# Substitutions in a minibinder against a Cthe-2314-like HEPN domain

Target, a Cthe-2314-like HEPN domain-containing protein from Bacteroidales: METSEQINRIEYFLRNVMIKELSKVVELELSYMQFVIMGQAVEVLGSFLDTKPMKAKGQSAKRFASGVTKLFGGRYRLLNENYYLYDKLRNQMTHTFIPGGDLLLINRNENKNGYKHLEVTEGKLVLISEFFYEDICKAVDRLCEALKTGKIKPKNIGYQE

Starting binder, 88 residues: SDDIVDALVDDVEPIAKDPDVRRTVLRSLMILKSMSPDDDDDDSWFGFASRILKRLEARLSGEMTDEEREDMKSIARRQREEARRRRQ

In silico complex, binder last:
Amino acid sequence: METSEQINRIEYFLRNVMIKELSKVVELELSYMQFVIMGQAVEVLGSFLDTKPMKAKGQSAKRFASGVTKLFGGRYRLLNENYYLYDKLRNQMTHTFIPGGDLLLINRNENKNGYKHLEVTEGKLVLISEFFYEDICKAVDRLCEALKTGKIKPKNIGYQE
Amino acid sequence: SDDIVDALVDDVEPIAKDPDVRRTVLRSLMILKSMSPDDDDDDSWFGFASRILKRLEARLSGEMTDEEREDMKSIARRQREEARRRRQ
């Protein structure tokens, strides 16, 4: 299939489908469910960064790590050393009801103490949902630029609207 | 575990009585599931999200509208079309 058509389909999905739905999710100010959805979105972004089919098995942690390292960068890369962020996002939800969790997952309006996004305070890593969403949007911009400049080869996806 | 899936669904279910909230959550999970492996690998994000989706659909089934059901069917159809293209 034509490379430019593949790139257009990917950009349409990422911008007009995924980001649009994520913006609605964040506006609902859900507790933990929004971070499940956004974590899955990070893995989807990482799925474009390797040469395997989108639905290749056994790639989940690697794709999440690739997404944060190559598309988010900066502090996210350090925070996911040894798959730390990947494991803690999943395990924090597993251990939400047990004392000693390593993450503080909040909406901006719950941030009465003025924590910064990605700050570590009292042994907890702070994720603020609206800023995590904005970082995903920036990651989409970087992925689309990489596709358009030929740094990443497009893959077939099954989504069309 | 199933306990954590139930806890997450319990947290969302009261606000998912609002049809706009329900539609957004279910649609978002299904859209992102459509980009993930189809296999039942329970240790992946797909496996976790799939269990959440299944449990939430079951708890909200009596409240889902025909439009919501059609949205879910439309996403599933796109998944089948993608599978056919991959085999080419």

Binder helix 2 lay along a largely hydrophobic target surface that included Phe13, Met18, Leu28 and Ile37. Helices 1 and 3 covered target Met33, Val36 and Met93, while an acidic binder loop faced target Lys55, Lys57 and Arg90. All complexes were modeled, and all binding outcomes were predicted from them rather than measured.

## The rim and helices 1 and 3

With R78E and R85M, predicted affinity matched that of the starting binder, which remained the running best. In helix 4, Arg78 had only grazed the target's C-terminal tail, and Arg85 had sat near target Arg9. Neither replacement made a lasting contact, and removing the like-charge pairing brought no evident benefit.

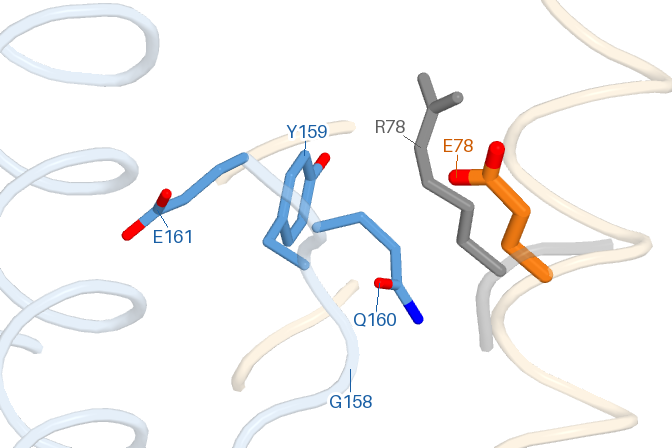
R78E near target Gly158 to Glu161, with the old side chain gray, the new one orange and target residues blue. These views use one predicted model apiece and draw its polar contacts as dashes; the text follows the consensus of the predictions, so the two can differ.

The I15R and A49V mutant came out ahead in computed affinity and became the running best. In helix 1, Ile15 had hardly reached target Leu30, whereas Arg15 lay against it and hydrogen-bonded to the backbone of target Leu28. In helix 3, Val49 pressed on target Gln40, which alanine had only brushed. Added reach may have helped at either position.

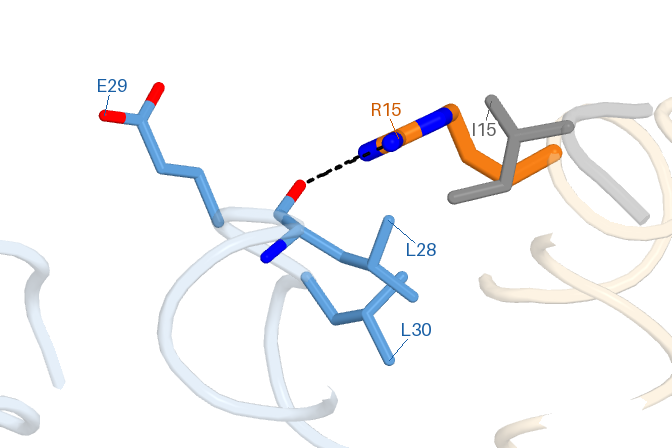
I15R beside target Leu28, Glu29 and Leu30.

Following D11E and S34L, the binder was predicted to bind about as strongly as before, and neither was kept. The longer Glu11 in helix 1 settled against target Ser31 and Tyr32, but position 34 in helix 2 lost its backbone hydrogen bond to target Lys55. Gain and loss may have canceled.

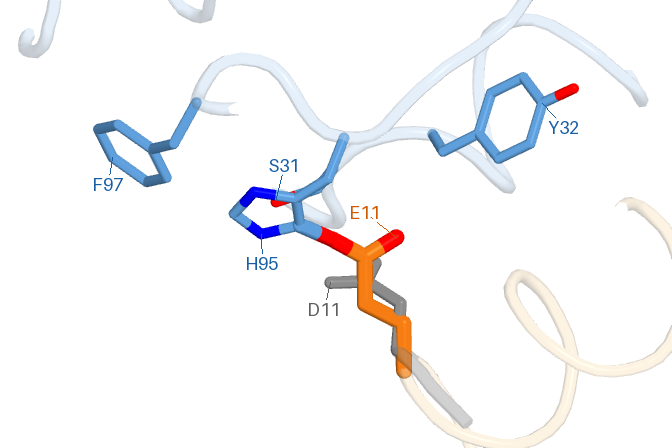
D11E with target Ser31, Tyr32, His95 and Phe97.

A7H with D42S was a probable wash in the model and was set aside. Histidine in helix 1 rested on target Phe97 just as alanine had, and loop position 42 stayed at the fringe of target Arg90. A new salt bridge from binder Asp43 to that arginine brought no overall gain.

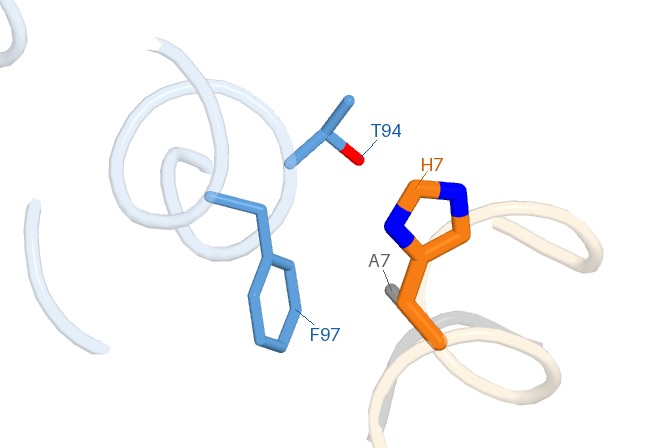
A7H near target Thr94 and Phe97.

D3Y and F48L left the computed stability of the complex essentially unchanged, so the running best stood. Tyr3 in helix 1 merely skimmed target Thr94. Leu48 in helix 3 gave up the ring's contacts with target Val36 and Arg90, which suggested that they contributed little.

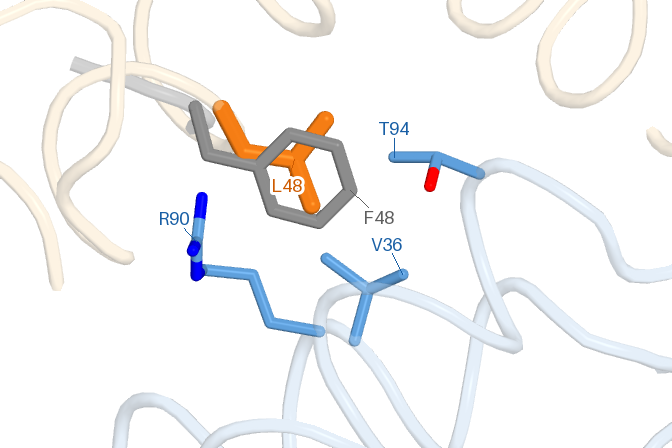
F48L with target Val36, Arg90 and Thr94.

## Helix 2 and the flanking helices

With V21S and R86K introduced, predicted affinity fell, and both were dropped. Ser21 in helix 2 still met target Leu28, but offered it less hydrocarbon than valine had. Lys86 in helix 4 lost the arginine's contact with target Lys55. A poorer hydrophobic match was a plausible cause, though it was not tested alone.

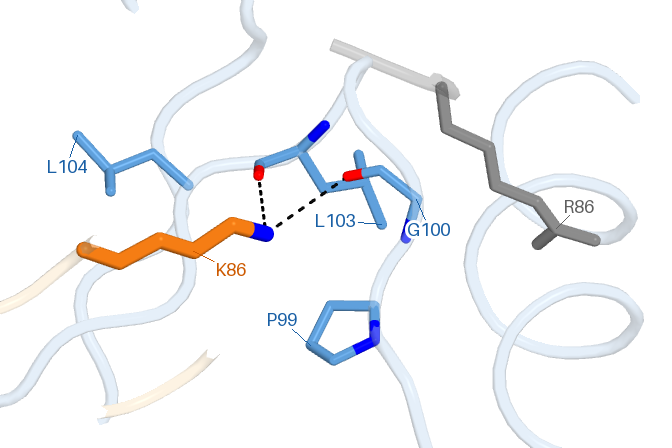
R86K, with the old binder laid onto the new pose and target Pro99, Gly100, Leu103 and Leu104 drawn.

For I4P with S28D, modeled affinity decreased sharply, and the mutant was discarded. Ile4 in helix 1 had nestled against target Asn91, Met93 and Thr94, where proline kept only glancing contact. Asp28 in helix 2 retained serine's contact with target Ile37 and added others, but put a negative charge beside target Glu21. Lost packing and repulsion could both have contributed.

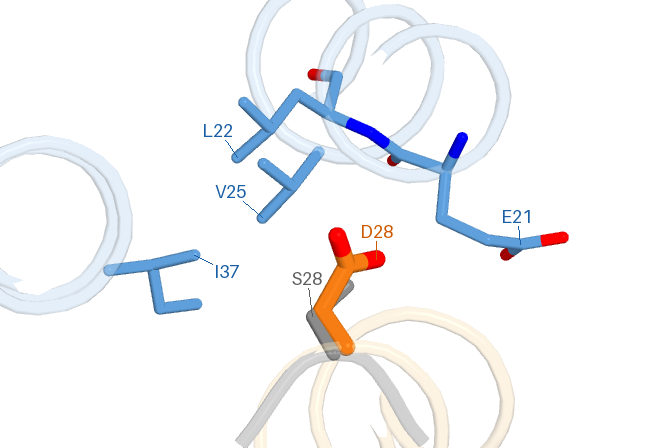
S28D among target Glu21, Leu22, Val25 and Ile37.

The V21I and R85L mutant came out even in predicted affinity and was not retained. Isoleucine covered target Leu28 as valine had, consistent with either branched hydrophobic residue suiting that spot. Binder position 85 remained out of contact.

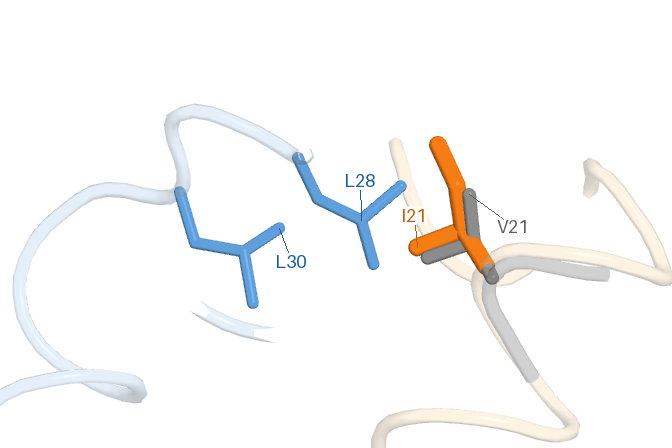
V21I beside target Leu28 and Leu30.

After F48Y and R86Q, expected binding was about as strong as before, leaving the running best in place. Tyr48 kept contact with target Arg90 but not Val36. Gln86 left the like-charged encounter that arginine had made with target Lys55, but lost the packing too and only brushed target Asn156.

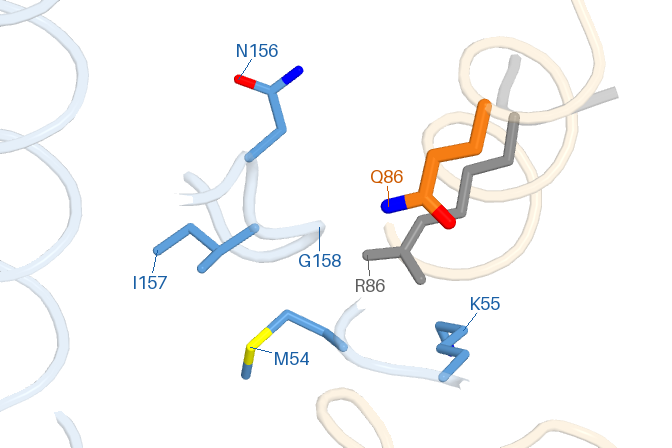
R86Q with target Met54, Lys55 and Asn156 to Gly158.

I4V with L32F was modeled as a probable tie and was not carried forward. Val4 still touched target Met93 and Thr94, though no longer Asn91. Phe32 in helix 2 occupied leucine's site among target Met18, Ile37, Gln40 and Ala41, and extended to Val44. The site appeared to tolerate the ring, although binder Ser36 lost its hydrogen bond to target Gln40.

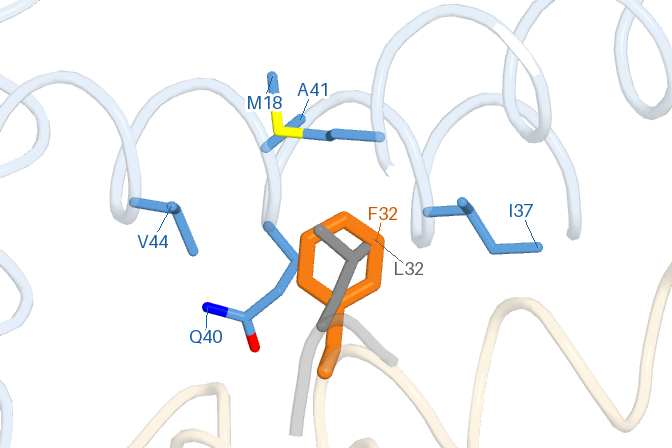
L32F among target Met18, Ile37, Gln40, Ala41 and Val44.

## The start of helix 1 and the hydrophobic face

I4E and P37G were predicted to stabilize the complex, and both entered the running best. Glu4 added hydrogen bonds that isoleucine's side chain could not make, to the target backbone at Gln92, Met93 and Thr94 and to the Thr94 side chain. Carboxylates suit such clusters of amide and hydroxyl donors. In the loop, Gly37 gave up proline's packing against target Lys55, while binder Lys33 and Asp38 gained backbone hydrogen bonds to that residue, perhaps through added flexibility. The two contributions were not separated.

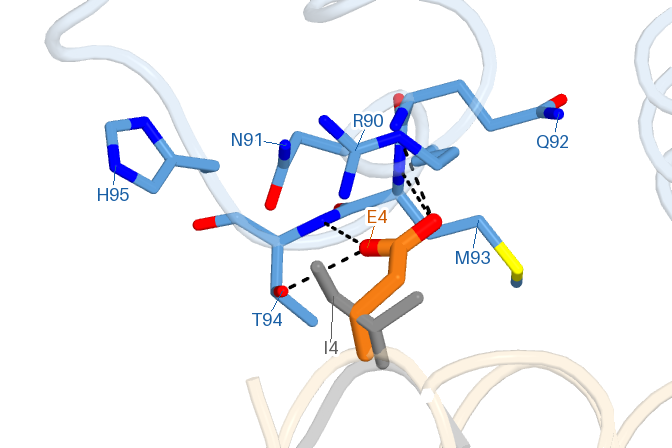
I4E against target Arg90 to His95.

With L8P and I52L, computed affinity fell steeply, and the pair was rejected. Leu8 in helix 1 had contacted target Tyr32, Met33, Val36 and Met93, and proline held none of them. The pose shifted, and binder Glu4 lost part of its grip. Leu52 in helix 3 still met target Met33, so lost packing and helix distortion by proline seemed the likelier explanation.

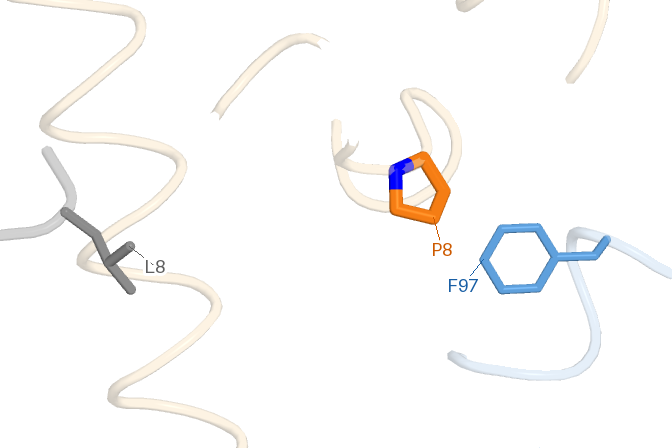
L8P, with the old binder laid onto the new pose and target Phe97 drawn.

For S28R with R86Y, predicted affinity decreased, and neither was kept. Arg28 reached beyond target Ile37 to Glu21, Val25 and the Val17 backbone, while Tyr86 lost the contact with target Lys55. Binder Glu4 and Ala7 also lost contacts, so the bulky arginine may have disturbed how the binder sat.

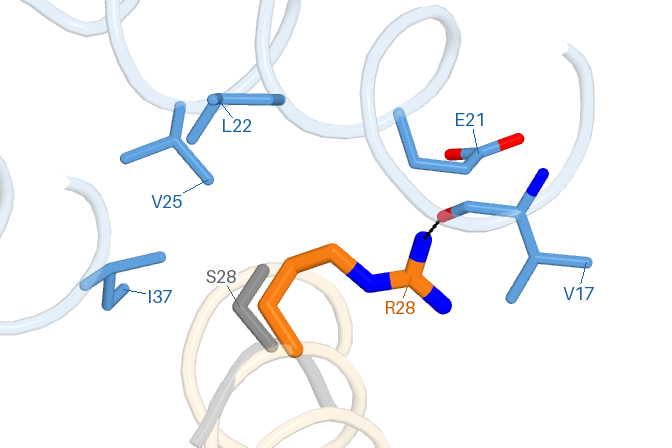
S28R among target Val17, Glu21, Leu22, Val25 and Ile37.

## Helix 3 and the acidic loop

The D11E and W45L mutant came out ahead in modeled affinity and became the running best. Glu11 kept contact with target Met93 but not Tyr32. Leu45 in helix 3 retained target Gly39, Phe64, Tyr86 and Arg90, shed the tryptophan's contacts with Val36, Gln40 and Leu89, and switched its backbone hydrogen bond from target Ser60 to Tyr86. Binder Ile31, Met35 and Asp38 gained contacts. A smaller residue 45 may have let them settle, but W45L was never tried alone.

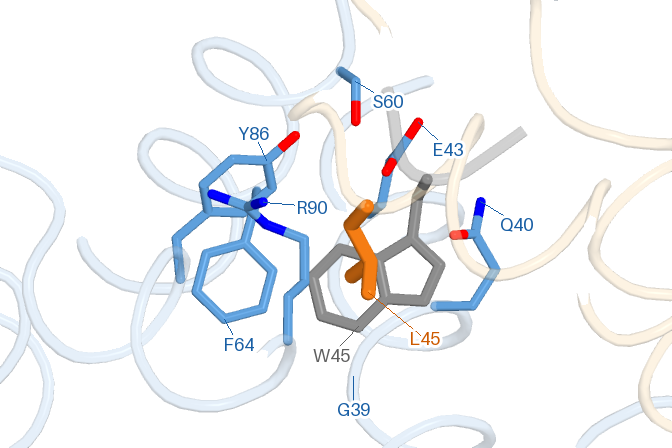
W45L with target Gly39, Gln40, Glu43, Ser60, Phe64, Tyr86 and Arg90.

Following D38R and D43N in the loop, predicted binding was much as before, and the running best stood. Arg38 preserved the backbone-to-backbone hydrogen bond with target Gly58 despite the charge reversal. Asn43 added packing and a side-chain hydrogen bond to target Arg90, possibly offset by binder Glu4 losing bonds to target Met93 and Thr94.

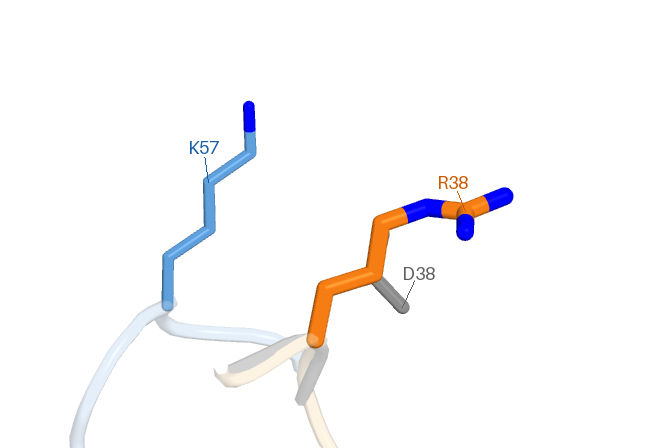
D38R near target Lys57.

S34L with D38R was a probable wash by prediction and was not adopted. The two positions kept their hydrogen bonds to target Lys55 and Gly58, respectively. Both bonds used the binder's backbone, which may explain why the side chains mattered little.

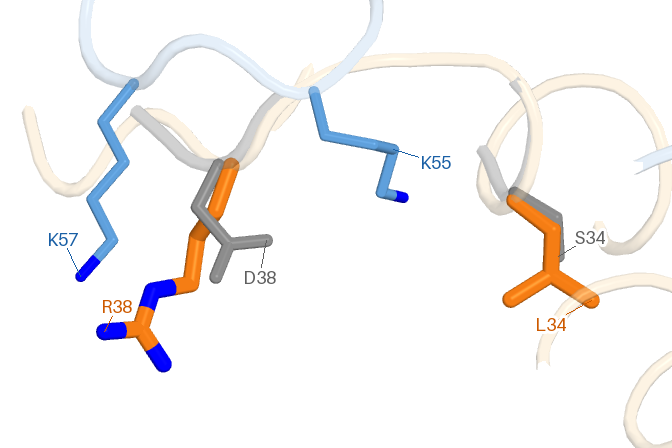
D38R and S34L near target Lys55 and Lys57.

## The whole interface

The best design carried I4E, D11E, I15R, P37G, W45L and A49V, and was predicted to bind far better than the start.

Final binder: SDDEVDALVDEVEPRAKDPDVRRTVLRSLMILKSMSGDDDDDDSLFGFVSRILKRLEARLSGEMTDEEREDMKSIARRQREEARRRRQ

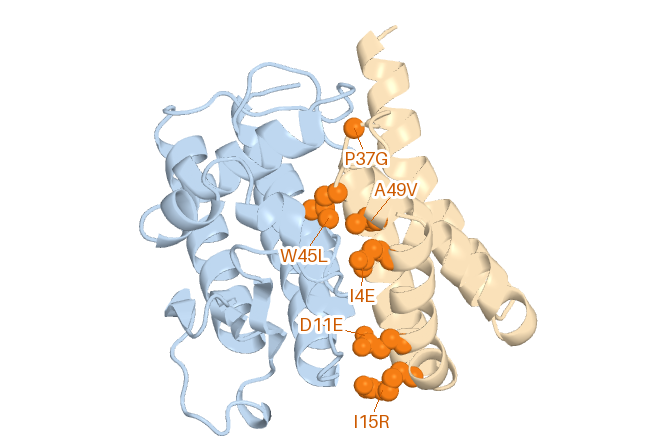
The final complex, with the target pale blue, the binder pale orange and side chains that differ from the start as orange spheres.

The predictions favored a hydrophobic center with hydrogen bonds around it. Binder Leu8 covered target Tyr32, Met33 and Met93, valine or isoleucine at binder position 21 met target Leu28, and leucine or phenylalanine at 32 sat by target Met18 and Ile37. The favored helix 3 had medium-sized aliphatic residues, Leu45 and Val49. At the edges, binder Glu4 and Arg15 bonded to the target backbone, and a loop containing Gly37 followed target Met54 to Ser60.

Because substitutions came in pairs, each preference remained an inference. The predictions disfavored mutants with proline at binder position 4 or 8, serine at 21, or a larger, charged residue in place of Ser28. No mutant that altered helix 4 or the loop's charge gave a predicted gain.